Student: The target is NifW, the nitrogenase-stabilizing/protective protein from Bradyrhizobium: MTEFVTSDFLASDLHTWLSQQHHGLRTFKTFQQKLETLSSDDPEQRAVCRLLSGLVGSYIEAFDEAPLPVTVADRAYGRLLDLVASLDLRGNTDRRLADINRIAACDLLH

The starting nanobody, numbered sequentially along its chain, is: QVQLQESGGGLVQPGGSLRLSCAASGRISDSMAMSWFRQAPGKEREFVAVAYGKIGKTFYADSVQGRFTVSRDDAKNTVYLQMNSLKPEDTAVYYCAIGGSRGGDEEYEYWGQGTQVTVSS

The predicted pose of the binder on its target:
Amino acid sequence: MTEFVTSDFLASDLHTWLSQQHHGLRTFKTFQQKLETLSSDDPEQRAVCRLLSGLVGSYIEAFDEAPLPVTVADRAYGRLLDLVASLDLRGNTDRRLADINRIAACDLLH
Amino acid sequence: QVQLQESGGGLVQPGGSLRLSCAASGRISDSMAMSWFRQAPGKEREFVAVAYGKIGKTFYADSVQGRFTVSRDDAKNTVYLQMNSLKPEDTAVYYCAIGGSRGGDEEYEYWGQGTQVTVSS
Repeated sequence: MTEFVTSDFLASDLHTWLSQQHHGLRTFKTFQQKLETLSSDDPEQRAVCRLLSGLVGSYIEAFDEAPLPVTVADRAYGRLLDLVASLDLRGNTDRRLADINRIAACDLLH
Repeated sequence: QVQLQESGGGLVQPGGSLRLSCAASGRISDSMAMSWFRQAPGKEREFVAVAYGKIGKTFYADSVQGRFTVSRDDAKNTVYLQMNSLKPEDTAVYYCAIGGSRGGDEEYEYWGQGTQVTVSS
């Protein structure tokens, strides 16, 4: 099995990548960029990636140009990490409706 | 040039309440966050609560969630911190801070001098 030492980034890599990042707003911006690329390049995961991008985008817009205390950032990061861990991002669509609803129920601003 | 003045600190028994106020001398824009921090002796300054005007939301440190309420009065350029069910570990100097600077180096631009809160029997 090929390790991820290539330039290709898959939706199934999202959780591992996110788990290794600092909790600041830049991580959310980079994560959104990856989601936008995946939604363009991966038809199987397009809907989930686009919904996640919207969720993260609302958080980015809320705190852009504003102070972001560590406690607020840590809480939002933890919620996003837990959400992403709960999704089936390996190309299997059996859980798609449940995953879409799980994303729709998440609020990073609380 | 915003100047901040805290008031309302004092000595209170455990279980008691205090209301802190922070009056700003200049106009506060909706894009600025108005926050409370505290620093106990020998400890680093820690976040307590923040009120965002732009998104209309408030956030709290876990240690004060459910006991403290932050609010803004935009007509008076004032932020308040209602502190209920006070505990000895809430003893600290409480600072008001206001920020929202552009430039990516996000820190609060303006800080008050602090007001002492002491919770002791």

Tutor: All structures and binding outcomes here are computational predictions, and none has been measured.

Student: What does Y52N do in the binder's CDR2?

Tutor: It is predicted to be damaging. Tyr52 rests against the target's Phe63 and Ala66 and hydrogen-bonds to the backbone of its Pro67. With asparagine, no reliable binding pose emerges. The shorter side chain probably cannot both cover that surface and reach the backbone, so the starting sequence remains the working design.

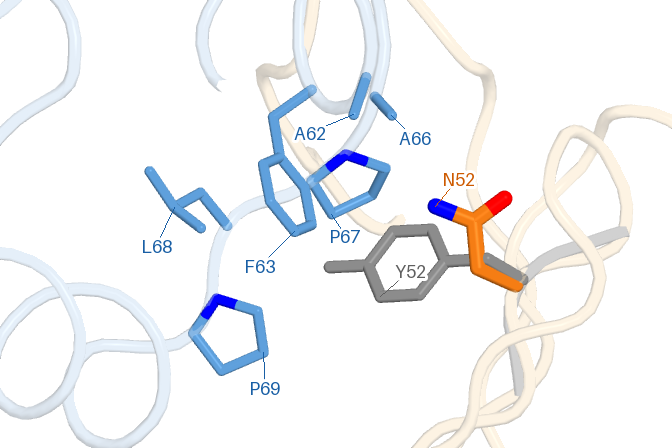
Y52N overlaid on the earlier pose near target Phe63, Ala66 and Pro67, with the old side chain gray, the new one orange and target residues blue. Only one of the repeated predictions is pictured each time, with dashes for its possible hydrogen bonds; the description keeps to bonds found in a majority of the models.

Student: What about F59Y+D105K, in CDR2 and CDR3?

Tutor: This variant is expected to be a stronger binder and becomes the working design. Tyr59 keeps phenylalanine's contacts with the target's Phe63, Val72 and Leu109, and its hydroxyl adds a hydrogen bond to the Leu109 backbone. Asp105 had no lasting contact, while Lys105 grazes target residues 66 to 68. The new bond is a plausible explanation, but either mutation could contribute.

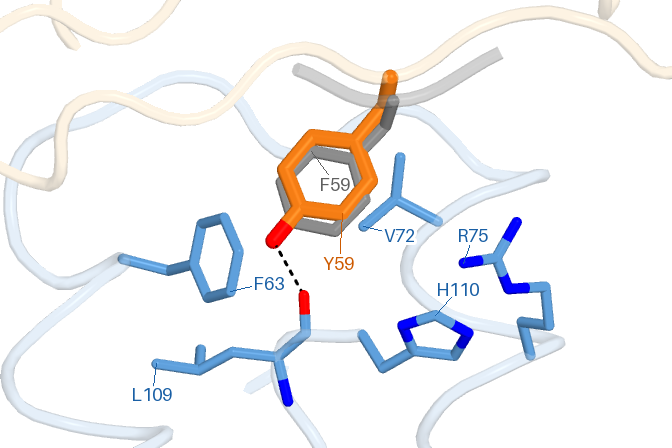
F59Y beside target Phe63, Val72 and Leu109.

Student: How does I55L+G103Q fare?

Tutor: The pair is predicted to be severely damaging and is dropped. The binder's Ile55 lay against target Ala62 and Phe63, and its Gly103 brushed target Leu25, but the variant has no dependable pose. Leucine branches differently and glutamine restricts a flexible loop, so either might spoil the fit.

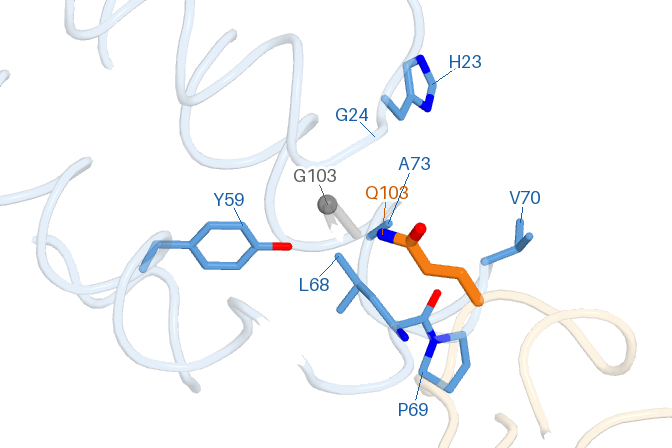
G103Q overlaid on the earlier pose, near target His23, Gly24, Leu68 and Pro69.

Student: And Y108F, in CDR3?

Tutor: It is predicted to be highly advantageous, and we carry it forward. Either ring sits against the target's Pro67. Elsewhere, binder Val50 now meets target Pro69, and binder Gly103 forms a backbone hydrogen bond with target Asp64. Removing the hydroxyl may suit this nonpolar proline surface and let the loop settle closer.

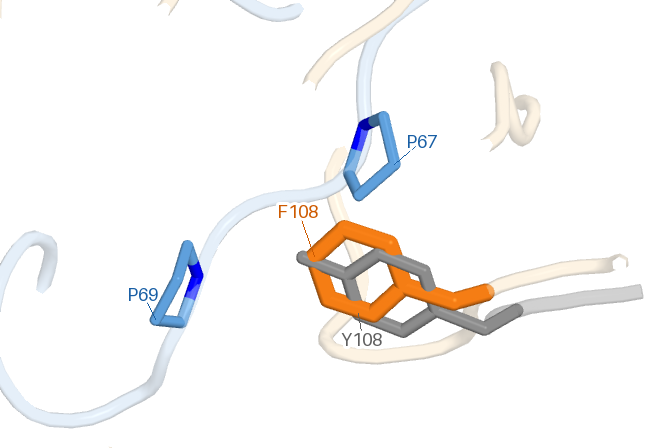
Y108F with target Pro67 and Pro69.

Student: What happens with I55L+Y59L?

Tutor: Expect a much weaker binder from the prediction, so the working design stays. Leu55 loses isoleucine's hold on target Ala62 and Phe63. Leu59 still touches target Phe63, Val72 and Leu109, but has no hydroxyl for the backbone bond. Binder Phe47 and Tyr52 pick up some packing, while the recent Val50 and Gly103 contacts vanish. Staying hydrophobic seems insufficient, though the blame cannot be divided.

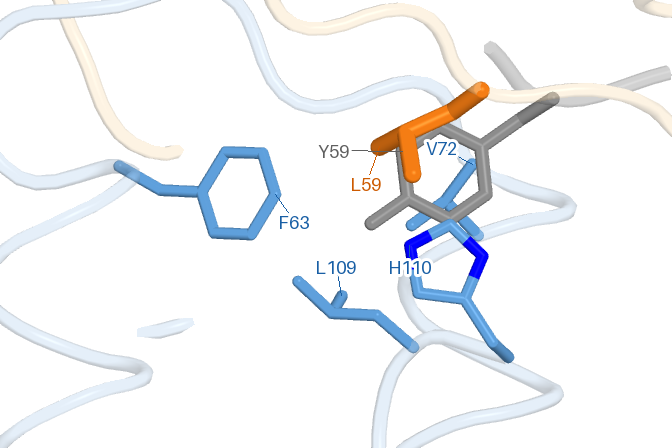
Y59L next to target Phe63, Val72 and Leu109.

Student: What about G56N, in CDR2?

Tutor: It is predicted to be tolerated, with essentially no change. Neither glycine nor asparagine keeps in contact with the target, which probably explains why. Binder Phe108 gains contact with target Pro69, to no evident benefit, and we keep Gly56.

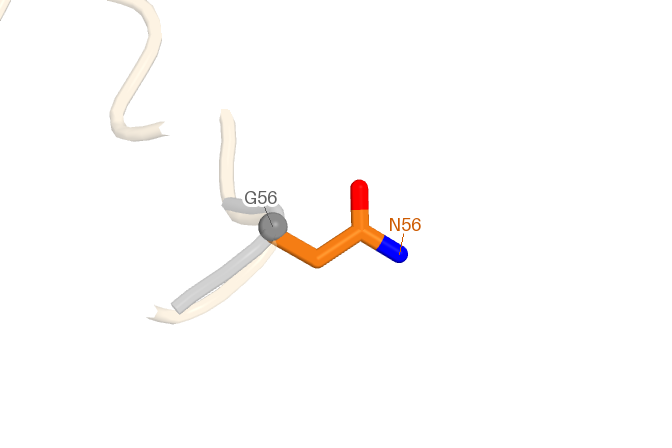
G56N, with no target residue near enough to be shown.

Student: How does F108L turn out?

Tutor: It is predicted to be very damaging. Phe108 lay against the target's Pro67, and with leucine the model finds no convincing pose. Flat aromatic rings stack well on proline, which a branched aliphatic chain probably cannot imitate. Phenylalanine stays.

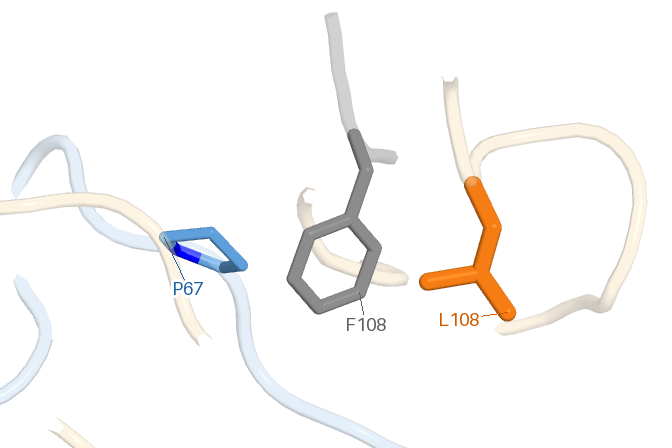
F108L beside target Pro67.

Student: And the combination S101Y+F108L?

Tutor: It too is expected to be a far weaker binder and is set aside. Ser101 in CDR3 shared a backbone hydrogen bond with target Ala66, and Phe108 covered target Pro67, but now the pose is uncertain. F108L does this much alone, so we learn little about tyrosine at 101.

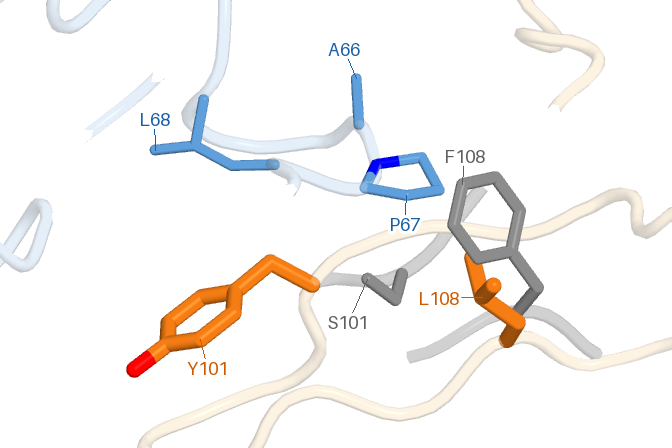
S101Y+F108L overlaid on the earlier pose, with target Ala66, Pro67 and Leu68.

Student: What do the predictions say about Y59L+R102S?

Tutor: They mark it as strongly damaging, and neither mutation is kept. Leu59 retains target Phe63 and Val72 but loses both the packing and the hydrogen bond at Leu109. In CDR3, Arg102 skimmed target Asp64, whereas Ser102 skims target residues 65 to 68. Binder Phe47 and Lys57 gain contacts, but Val50 leaves target Pro69 and Ile55 leaves target Phe63. This fits a preference for tyrosine at 59, although losing a positive charge near an acidic loop could also matter.

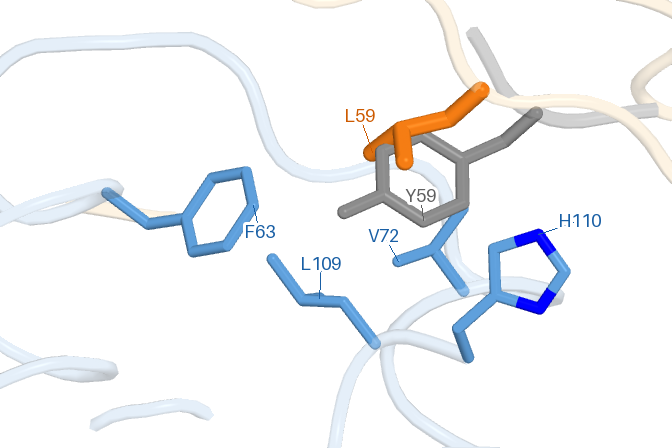
Y59L with target Phe63, Val72, Leu109 and His110.

Student: What is the effect of Y52G?

Tutor: A much weaker binder is expected, so Tyr52 stays. Glycine removes the whole side chain that touched target Phe63 and Ala66 and bonded to the Pro67 backbone, and no reliable pose remains. It probably leaves a hole in the interface.

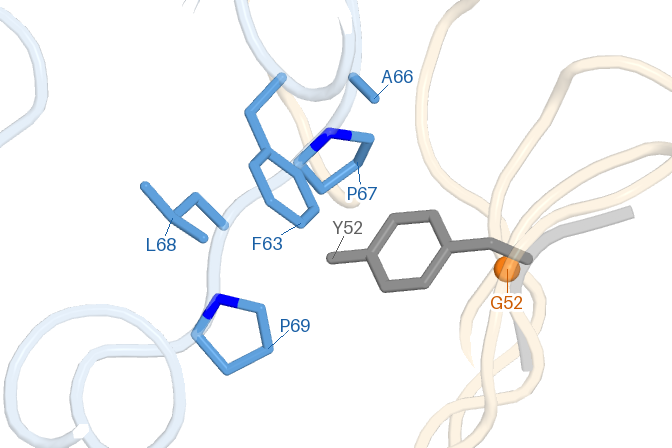
Y52G overlaid on the earlier pose, among target Phe63, Ala66 and Pro67.

Student: How about G100R+K105G, both in CDR3?

Tutor: This pair is predicted to be advantageous and gives us a new working design. Arg100, like the glycine before it, only brushes target Glu65 and Pro67. Lys105 was making a backbone hydrogen bond with target Leu68, and Gly105 preserves it, since that needs no side chain.

The differences lie nearby. Binder Ser101 gains a backbone bond with target Glu65 and packing on Ala66, and binder Phe108 reaches target Pro69. Binder Val50 and Glu106 both leave that proline, and Glu106 loses its backbone bond to target Leu68. The loop may be seated better, and arginine may suit the acidic surroundings, but neither mutation can be credited alone.

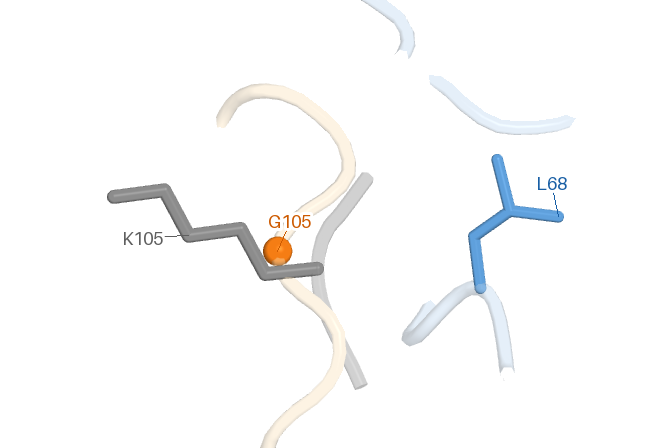
K105G beside target Leu68.

Student: What does G104I do in that loop?

Tutor: It is predicted to be damaging and is not adopted. Gly104 lay lightly against target Leu25, Phe63, Asp64, Ala66 and Leu68. Isoleucine only grazes target Arg26, and binder Gly103 loses its backbone bond to Asp64. A bulky side chain probably pushes the loop out of a tight space.

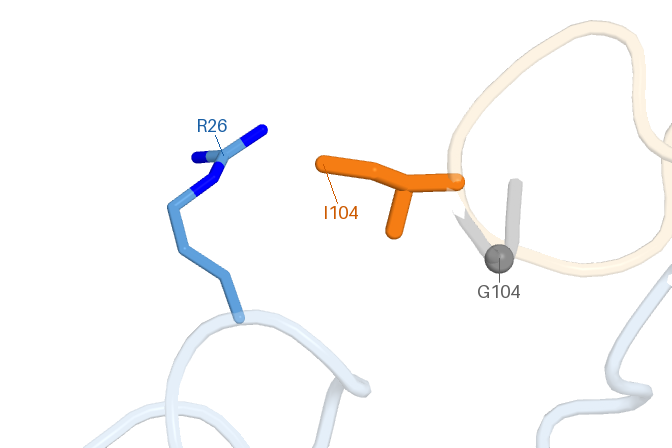
G104I near target Arg26, with the earlier binder overlaid on the new pose.

Student: What happens with Y59F+F108Y?

Tutor: The variant is expected to be a far weaker binder, and we discard it. Phe59 keeps the hydrophobic contacts and adds target His110, but cannot bond to the Leu109 backbone. Tyr108 holds target Pro67 but not Pro69, and binder Ile55 slips off target Phe63. Both mutations restore starting residues. The result agrees with a hydroxyl helping at 59 and hindering at 108, without separating the two.

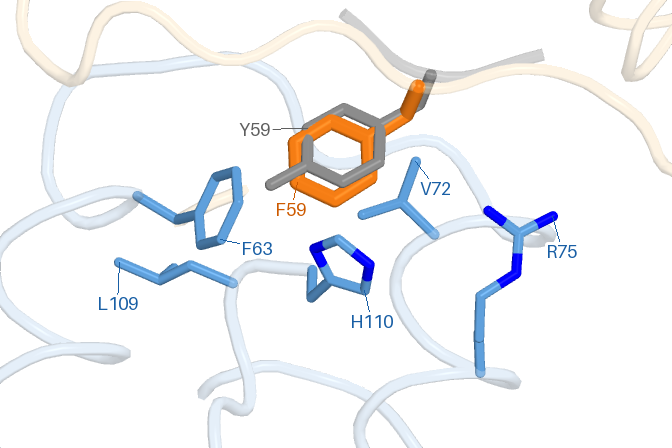
Y59F among target Phe63, Val72, Leu109 and His110.

Student: And Y52F?

Tutor: It is predicted to be severely damaging, so tyrosine stays. Phenylalanine still offers a ring to target Phe63 and Ala66, yet no trustworthy pose is found. Only the hydroxyl is missing, which suggests that its bond to the target's Pro67 backbone is central. Taken with asparagine and glycine, this points to a need for a polar tip at the full reach of the ring.

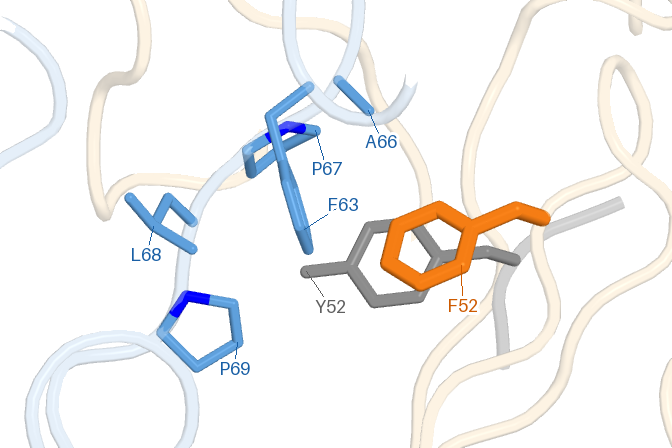
Y52F with target Phe63, Ala66 and Pro67.

Student: What about R100Y?

Tutor: A much weaker binder is expected, and Arg100 is retained. Tyrosine makes the same glancing contacts with target Glu65 and Pro67 and also brushes Ala66. However, backbone bonds are lost between binder Ser101 and target Ala66, and between binder Gly103 and target Asp64. Glycine and arginine both allowed those bonds, so the stiff, bulky ring may displace the loop.

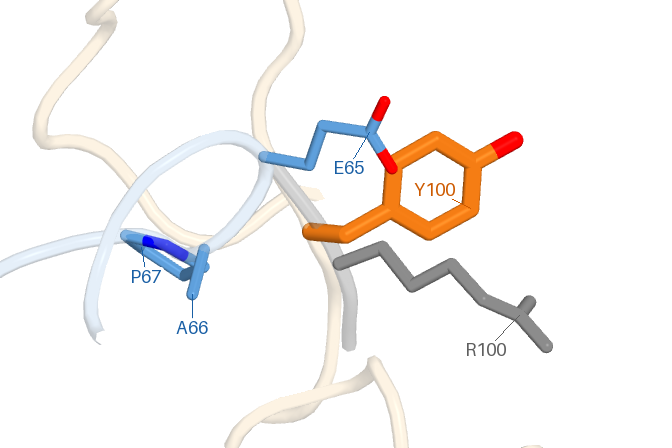
R100Y near target Glu65, Ala66 and Pro67.

Student: How does Y59F+E106D fare?

Tutor: It is predicted to be highly damaging and is not carried forward. Phe59 again touches target Phe63, Val72, Leu109 and His110 without the backbone bond. Glu106 skimmed target Pro67, Leu68 and Val70, while the shorter Asp106 presses on Val70, and binder Phe47 gains target Val72. The lost bond could be responsible, as could a carboxylate held against a nonpolar residue.

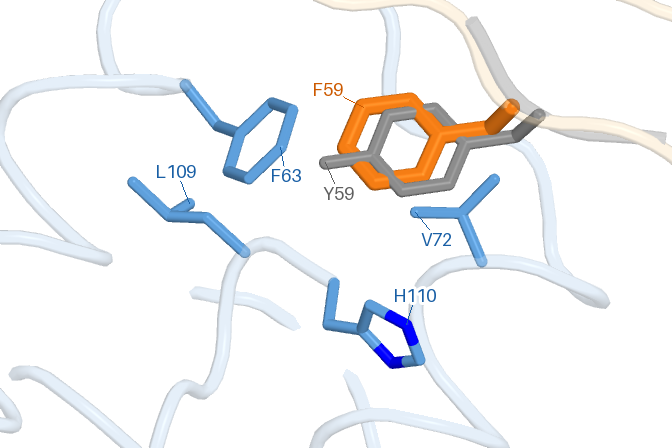
Y59F alongside target Phe63, Val72, Leu109 and His110.

Student: And E106W?

Tutor: This variant is expected to be a far weaker binder, so Glu106 stays. Glutamate touched target Pro67, Leu68 and Val70 only lightly, and with tryptophan the model cannot settle on a pose. The neighborhood is hydrophobic, but there may be no room for such a large ring.

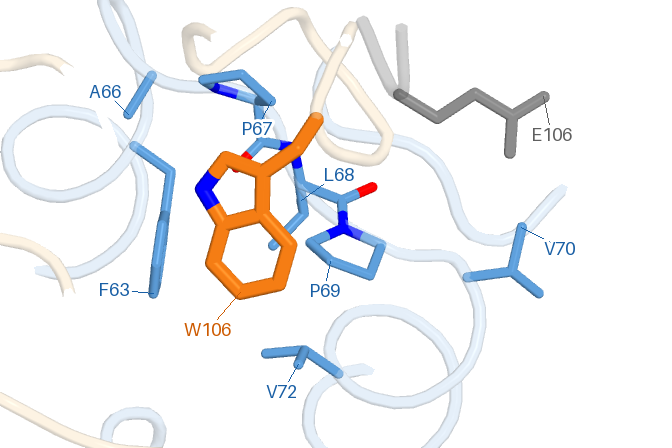
E106W overlaid on the earlier pose, near target Pro67, Leu68, Pro69 and Val70.

Student: Which design comes out best overall?

Tutor: The working design that followed G100R+K105G. Relative to the start it carries F59Y+G100R+D105G+Y108F, and it is expected to be a much stronger binder, with a confidently modelled interface.

Its sequence is: QVQLQESGGGLVQPGGSLRLSCAASGRISDSMAMSWFRQAPGKEREFVAVAYGKIGKTYYADSVQGRFTVSRDDAKNTVYLQMNSLKPEDTAVYYCAIGRSRGGGEEFEYWGQGTQVTVSS

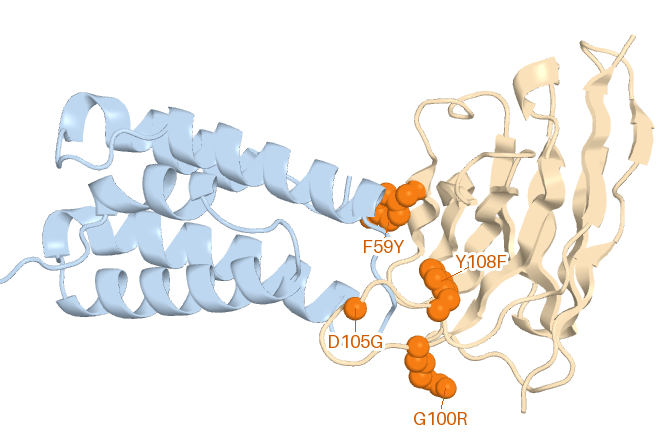
The whole final complex, with the target pale blue, the binder pale orange and side chains that differ from the start as orange spheres.

Student: So what does this target want from a binder?

Tutor: The predictions favor a close fit to the target's loop from Asp64 to Pro69 and the hydrophobic residues beside it. On the binder, that means tyrosine at 52, with its ring on target Phe63 and Ala66 and its hydroxyl at the Pro67 backbone, and phenylalanine at 108 against the target's prolines. Tyrosine at 59, bonding to target Leu109, and isoleucine at 55 also look preferred, though they were only changed alongside other residues.

CDR3 grips largely through its backbone, with Ser101, Gly103 and Gly105 bonding to the target loop, so the predictions favor small residues there and glycine at 104. Binder Ala33, Phe47, Lys54, Tyr60 and Asp62 complete the modelled interface, the last in a salt bridge with target Arg75, but none was varied.

The predictions argue against removing the hydroxyl at 52, putting tyrosine or leucine at 108, and crowding CDR3 with tyrosine at 100, isoleucine at 104 or tryptophan at 106.